The target is a phosphate ABC transporter substrate-binding protein from Betaproteobacteria.

Target sequence: MLKLLPVLFTLAWTGGSASAANAAEIHLVAARGGQIENLTIDEAEQLYLGRKTTLSNGTPVKLVDLPAGTARDRLYLLLTGKNPIQTRAYWSRQVFTGRALPPREAESQQQARDWLATTPDAIGYLPADVTDSRLRILLRLP

Starting minibinder: MSKIERIINEISERYPDDPEIQDHVRKLRILVDFRLTPQEIKDLAKTYMGKENEEKVDKVVDKYN

Computed backbone of the complex, before any changes:
């Protein structure tokens, strides 16, 4: 009896610690059956900075943002080099000068996944430890 | 409704017939998802609006401080 309690306690702590490491990596994704099969890092950066609204081949793109949080912060840092304060300042300038609009924010990660899966011309992103068979991975960041 | 959304809505409601104010409000609503602060609403008005309309924005924001 005494030997079972230490094992359960150890497993609970080990499990909790192991799950916290996923915030460092992001996948850009699109619908597996959709119009977007390829994406370069330069194209992704231009899209998420609002410098372009189409791929190099002319395909129009709808962009998805996740809600404010670790995954969104990592996406913008890894892709554009901007921290959250810099990202807000950037989009303020773009909006107020009429140059670009930010990506549409989903209400949750699950809503983002569902919208991406059903929107053939959408690009979004997810934490790298999230898998969804409806979605194709376009890029792995870093 | 967040504090930022209440501030933006009150600016809109107080000056319904001012096209410069309404255009400013439209842009602020686009940016709500990027966690604007009351001070940033004032700073944006200072940067992009004329002084008369900046004062209108400042009066509403200062009510919530």
């Amino acid at each position: 009896m005494l030997k079972l309690l230490p094992v359960l306690f150890t497993l609970a702590w080990t499990g909790g610690s192991a799950s916290a490491a996923n915030a460092a990596e992001i996948h850009l994704v699109a619908a597996r059956g959709g119009q977007i099969e390829n994406l370069t890092i330069d194209e992704a950066e231009q899209l998420y900075l609002g410098r372009k609204t189409t791929l190099s081949n002319g395909t129009p793109v709808k962009l998805v943002d996740l809600p404010a949080g670790t995954a969104r912060d990592r996406l913008y840092l890894l892709l554009t080099g901007k921290n959250p304060i810099q990202t807000r300042a950037y989009w303020s300038r773009q909006v107020f000068t009429g140059r670009a609009l930010p990506p549409r924010e989903a209400e949750s990660q699950q809503q983002a996944r569902d919208w991406l899966a059903t929107t053939p011309d959408a690009i979004g992103y997810l934490p790298a430890d999230v898998t969804d068979s409806r979605l194709r991975i376009l890029l792995r960041l870093p | 409704m967040s504090k930022i959304e209440r501030i933006i809505n009150e600016i809109s409601e107080r000056y319904p017939d001012d096209p410069e104010i309404q255009d400013h409000v439209r842009k602020l609503r686009i940016l709500v998802d990027f966690r604007l602060t009351p001070q940033e609403i004032k700073d944006l008005a200072k940067t992009y609006m004329g002084k008369e309309n900046e004062e209108k924005v400042d009066k509403v924001v200062d009510k919530y401080n």

Every structure and binding effect described here is a computed prediction, not a measurement.

Our first trial is Leu44Lys, in the binder's third helix, where the leucine rests against the target's Phe96. Its effect on binding is a probable impairment, and a large one. The variant cannot be placed on the target with confidence, so we have no new contacts to inspect. Presumably a charged lysine is a poor substitute for a nonpolar side chain beside that ring. We keep the starting design.

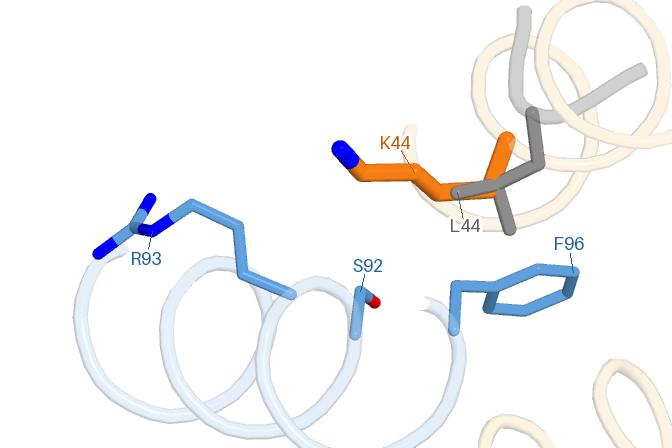
Leu44Lys laid onto the earlier pose, with the old side chain in gray, the new one in orange, and target residues Ser92, Arg93 and Phe96 in blue. Here and below, any dashes link polar atoms that lie close in one sampled model; some don't hold up in repeat predictions, and the text doesn't count them.

Next comes Leu28Val, in the binder's second helix, at another leucine that touches the target's Phe96. This variant is predicted to lose affinity relative to the starting design. No reliable binding arrangement emerges. Valine is still nonpolar, but it is shorter and less comfortable in a helix, and either property could account for the loss.

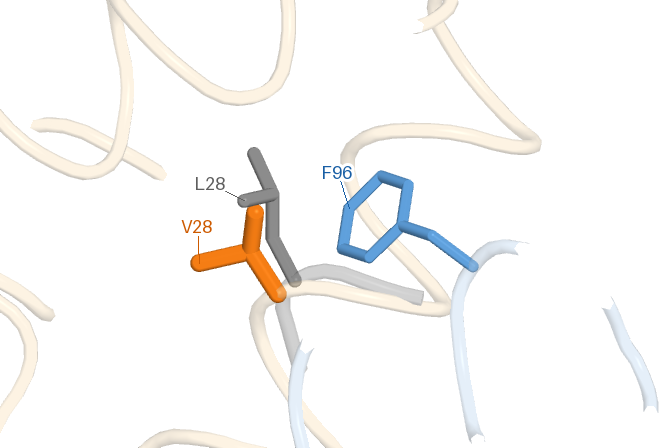
Leu28Val beside the target's Phe96.

One position back, Lys27Phe replaces a lysine lying against the target's Val95 and Phe96. Here the computed verdict is strongly unfavorable, and the binder's placement becomes uncertain. You might expect a ring to suit such nonpolar neighbors, but it may be too bulky and rigid to lie where the flexible stem of lysine does.

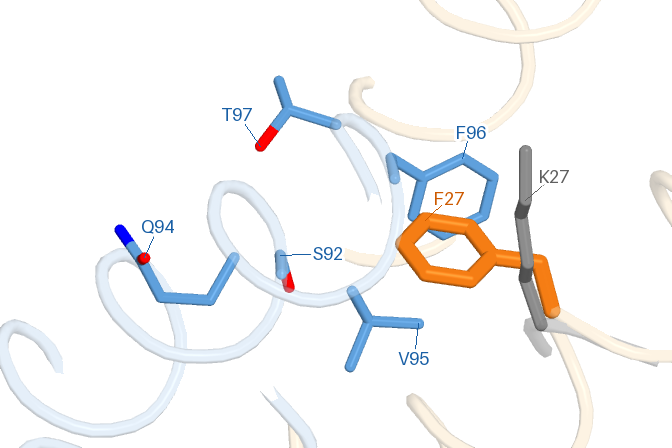
Lys27Phe laid onto the earlier pose, near target residues Val95, Phe96 and Thr97.

Back in the third helix, we try Tyr48Val, where the tyrosine also meets the target's Phe96. Applied to the starting design, this replacement is predicted to disfavor binding heavily. There is no trustworthy complex to examine, but a small valine probably cannot span the distance that the tyrosine ring covers.

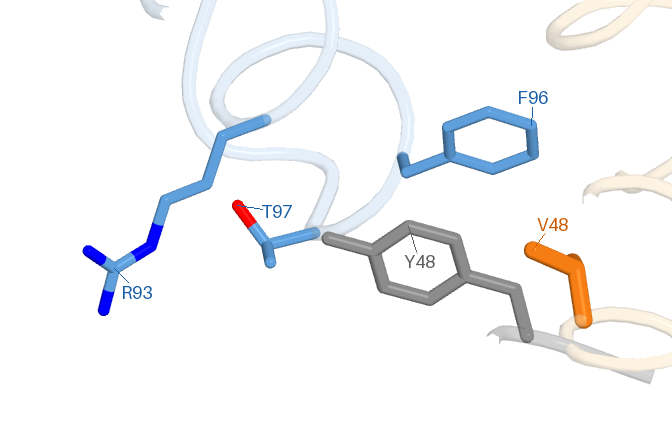
Tyr48Val with target residues Arg93, Phe96 and Thr97.

Ile30His changes a second-helix residue nestled against the target's Val95, Leu101 and Pro102. The result is a probable impairment, again a large one, with no dependable fit to the target. Those neighbors are all nonpolar, so a polar histidine would likely give up its contact with water and get little in return.

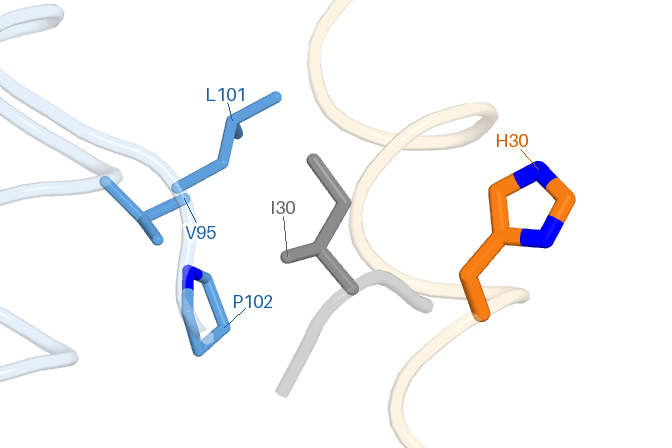
Ile30His laid onto the earlier pose, with target residues Val95, Leu101 and Pro102.

With Leu44Gln we return to the third-helix leucine beside the target's Phe96. The variant is expected to lose much of the starting design's affinity, and its position on the target is unresolved. Glutamine is uncharged, so charge alone cannot explain both this result and the one for lysine. The common thread seems to be the loss of a nonpolar side chain.

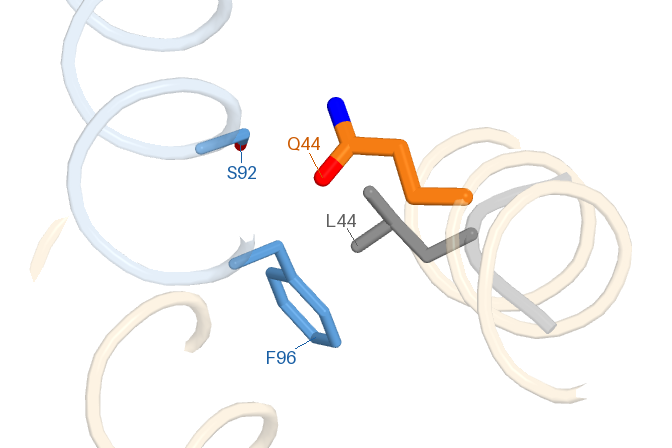
Leu44Gln laid onto the earlier pose, next to the target's Ser92 and Phe96.

Now consider Phe34Pro, at the end of the second helix, where the ring sits among the target's Thr87, Arg88, Trp91 and Pro102. The modelled verdict is strongly unfavorable, and no convincing complex forms. Proline removes the aromatic surface and also constrains the backbone. Both could matter, and this trial cannot separate them.

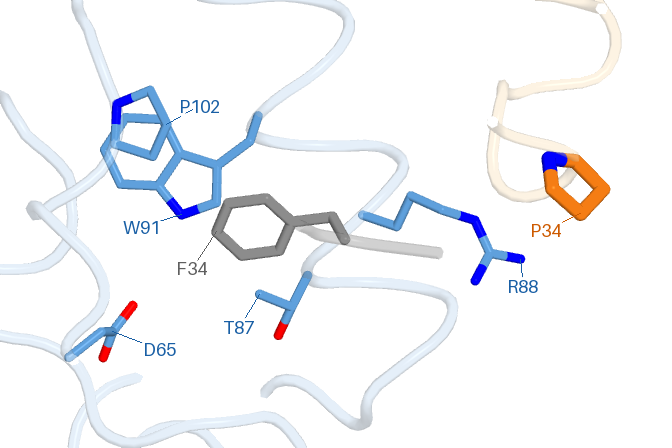
Phe34Pro laid onto the earlier pose, among target residues Thr87, Arg88, Trp91 and Pro102.

Next door is Asp33Phe. The aspartate makes a backbone hydrogen bond with the target's Arg72, while its side chain lies against the target's Glu105, which is also negative. Applied to the starting design, the replacement is predicted to be about neutral, so we leave it behind. Phenylalanine keeps the backbone bond and still touches Glu105. Elsewhere, binder Leu44 reaches target Ser92, and target Phe96 gains binder Met49 as a neighbor while losing binder His24. Perhaps relief from charge repulsion is offset by putting a greasy ring in charged surroundings.

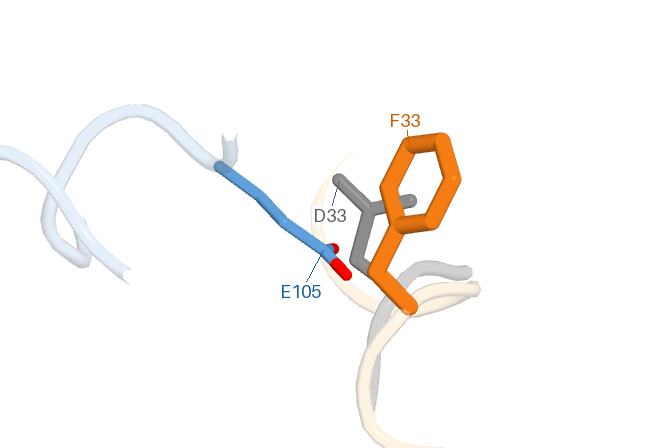
Asp33Phe beside the target's Glu105.

Asp33Ser replaces that same aspartate, next to the target's Arg72 and Glu105. Here we get a probable improvement, and a large one, making this the best design so far. Serine retains the backbone bond to Arg72 and adds a hydrogen bond to Glu105, while binder Leu44 picks up contact with target Ser92. The likely explanation is that a small hydroxyl side chain both removes the repulsion and gives the glutamate a partner.

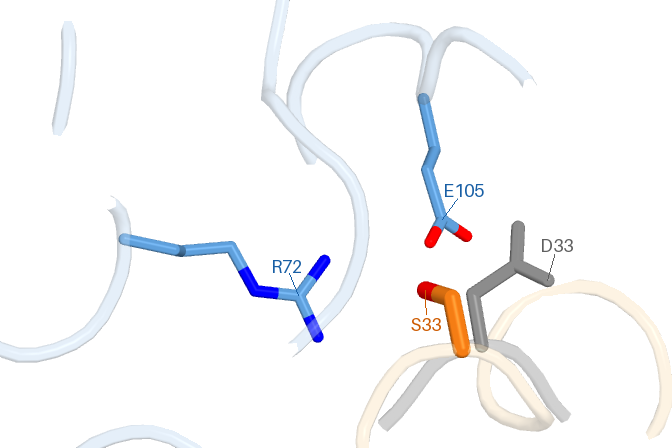
Asp33Ser with target residues Arg72 and Glu105.

Carrying Ser33 forward, we try Leu44Gln again, with the leucine now touching the target's Ser92 as well as Phe96. The variant is predicted to lose a great deal of affinity against the best design so far. Once more it has no well-defined place on the target, which suggests that a better polar contact elsewhere cannot make up for this leucine.

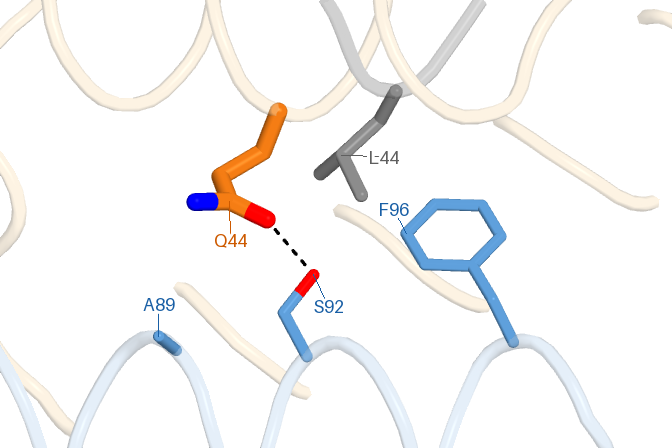
Leu44Gln near target residues Ala89, Ser92 and Phe96.

Gly50Thr takes us to a binder loop just after the third helix, where the glycine has no persistent contact with the target. The computed verdict is favorable, and Thr50 joins Ser33 in the best design so far. Threonine makes no lasting contact either, and some contacts elsewhere disappear: binder Leu31 with target Val95, binder Arg35 with target Ala68, and binder Leu44 with target Ser92. The contacts do not explain this gain. An effect on the loop's own shape is possible, but that is a guess.

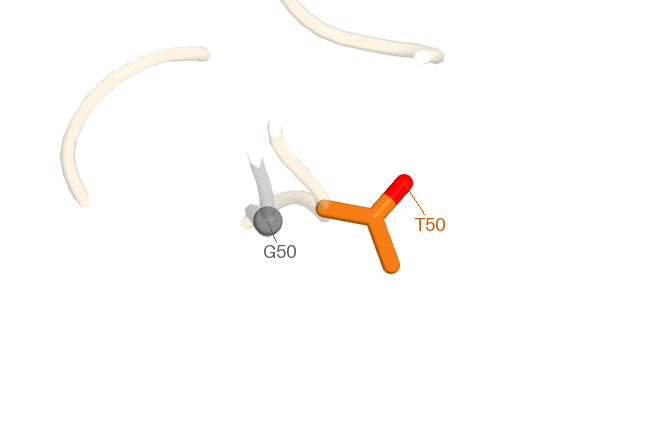
Gly50Thr, with no target residue close enough to be drawn.

Next is Phe34His. In the best design so far, this phenylalanine is surrounded by the target's Arg72, Tyr76, Thr87, Arg88, Trp91 and Pro102, and has a backbone hydrogen bond to Arg88. The replacement is predicted to disfavor binding strongly, so phenylalanine stays. Histidine touches only Arg88 and Trp91, without the backbone bond. Although some contacts return elsewhere, binder Ser33 loses a hydrogen bond to target Arg72, and binder Arg35 loses a salt bridge to target Asp73. A smaller, more polar ring apparently fills this pocket poorly and unsettles its neighbors.

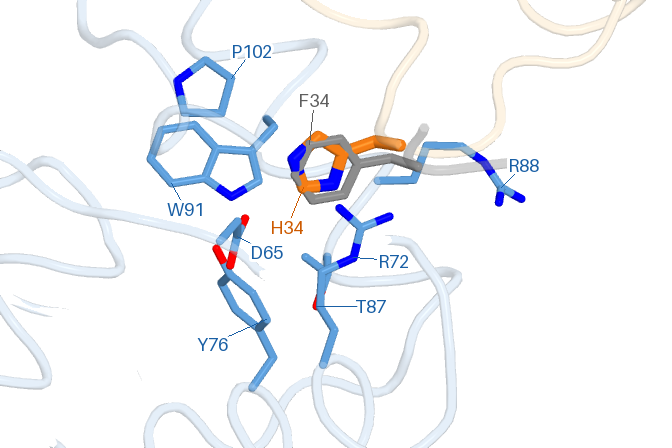
Phe34His among target residues Arg72, Tyr76, Thr87, Arg88, Trp91 and Pro102.

In the loop after the second helix, Arg35Gly replaces the arginine that has that salt bridge to target Asp73, along with a backbone hydrogen bond to target Arg88. The outcome is a probable improvement, and we carry Gly35 forward with Ser33 and Thr50. The backbone bond survives, while the salt bridge is gone. Why might that help? Glycine may let the loop turn more easily, or it may help to remove a positive charge near Arg88. The contacts alone do not settle it.

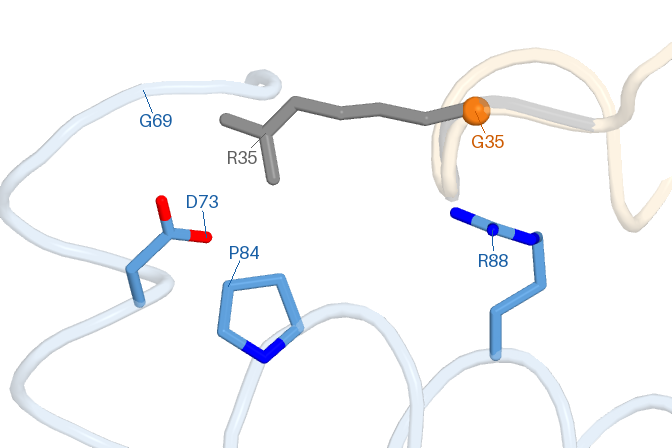
Arg35Gly with target residues Gly69, Asp73, Pro84 and Arg88.

Ser33Glu changes the binder serine that now hydrogen bonds to both Arg72 and Glu105 of the target. This variant is expected to lose affinity sharply, so we keep serine. Glutamate holds the backbone bond and even forms a salt bridge with Arg72, but it brings negative charge close to the target's Asp65 and Glu105. Binder Phe34 also loses touch with target Tyr76. Repulsion probably outweighs the new bridge, consistent with serine's advantage over the original aspartate.

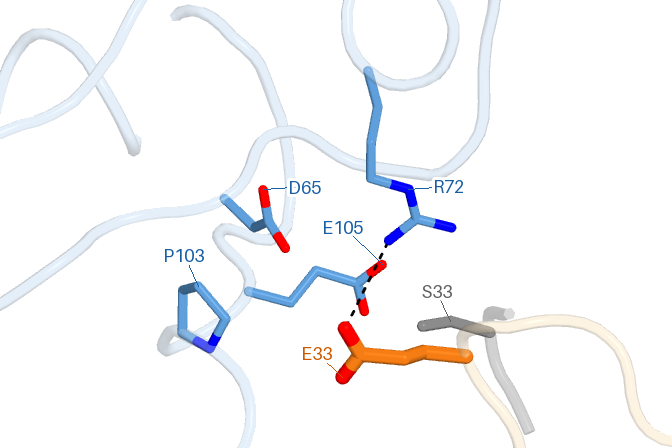
Ser33Glu with target residues Asp65, Arg72 and Glu105.

Lys27Arg revisits the second-helix lysine that runs alongside the target's Val95 and Phe96. The predicted verdict is neutral, and lysine stays. Arginine touches the same residues, though binder His24 slips away from Phe96. Taken together with the phenylalanine trial, this suggests that a long, flexible side chain with a positive tip suits the position.

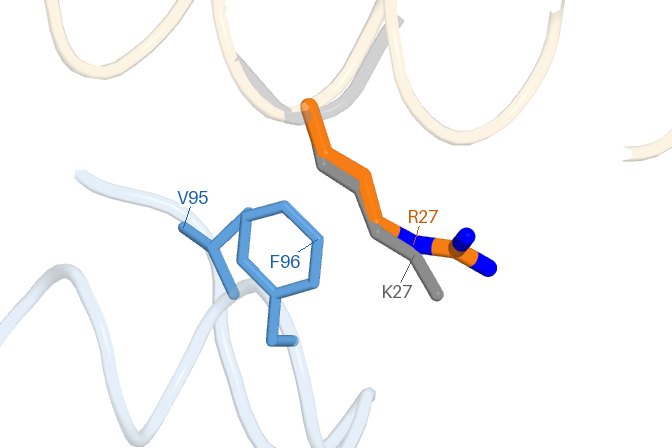
Lys27Arg beside the target's Val95 and Phe96.

A turn earlier in that helix, His24Asn replaces a histidine that also borders the target's Phe96. Applied to the best design so far, it is computed to leave binding about the same, and we retain histidine. Asparagine maintains the contact with Phe96, so a ring does not appear to be necessary here.

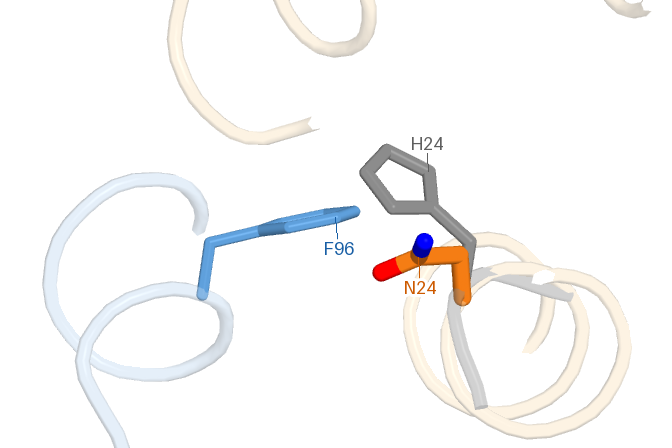
His24Asn next to the target's Phe96.

Tyr48Asp changes the third-helix tyrosine, which now leans on the target's Phe96 and Thr97. This is a probable impairment, and a severe one, so it is not kept. The variant finds no reliable seat on the target. Aspartate's charge may add to the damage, but since nonpolar valine also fares badly, loss of the large ring is the likelier shared cause.

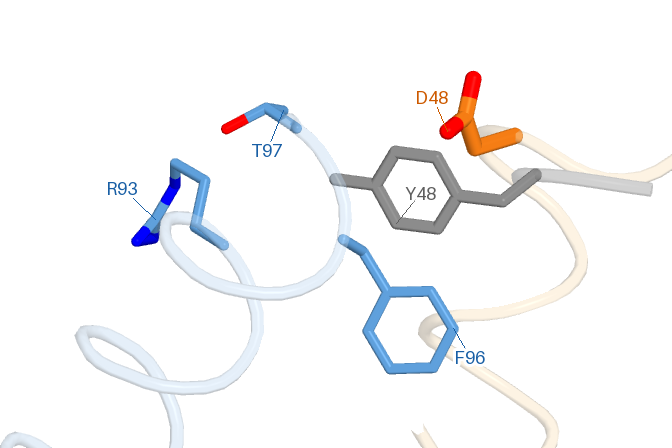
Tyr48Asp laid onto the earlier pose, with target residues Arg93, Phe96 and Thr97.

The best design overall therefore combines Asp33Ser, Arg35Gly and Gly50Thr. It is predicted to bind far better than the starting design, and its interface is modelled with confidence.

Final sequence: MSKIERIINEISERYPDDPEIQDHVRKLRILVSFGLTPQEIKDLAKTYMTKENEEKVDKVVDKYN

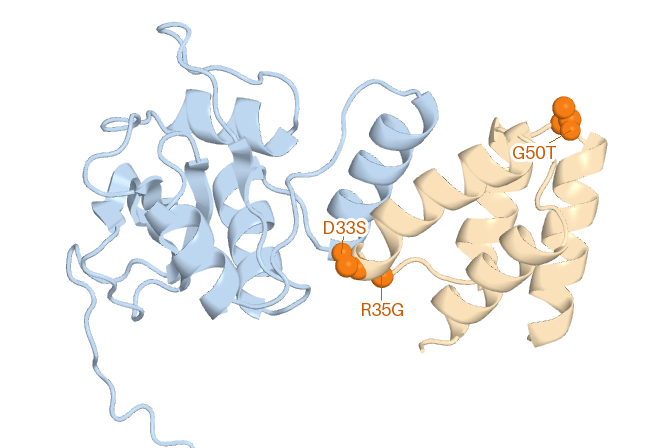
The whole final complex, with the target in pale blue, the binder in pale orange, and the side chains that differ from the start as orange spheres.

So what does this target want from a binder? First, the predictions favor a nonpolar collar around its Phe96, with leucines at binder positions 28 and 44 and a large ring, here tyrosine, at 48. Binder Ile30 extends that surface to target Val95 and Pro102. At the rim, binder position 27 accepts lysine or arginine, and position 24 accepts histidine or asparagine. Binder Leu31 contacts target Trp91, Ser92 and Phe96, and binder Glu40 forms a salt bridge with target Arg88, though no trial tests either.

Second, they favor phenylalanine at binder position 34, filling the pocket around target Arg88 and Trp91, and a small, neutral hydrogen-bonding side chain such as serine at 33, between target Arg72 and Glu105. In the binder's loops they prefer glycine at 35 and threonine at 50, for reasons that remain uncertain.

As for what to avoid in the binder, the predictions argue against negative charge at 33, polar replacements at 30 and 44, shorter side chains at 28 and 48, phenylalanine at 27, and proline or histidine at 34.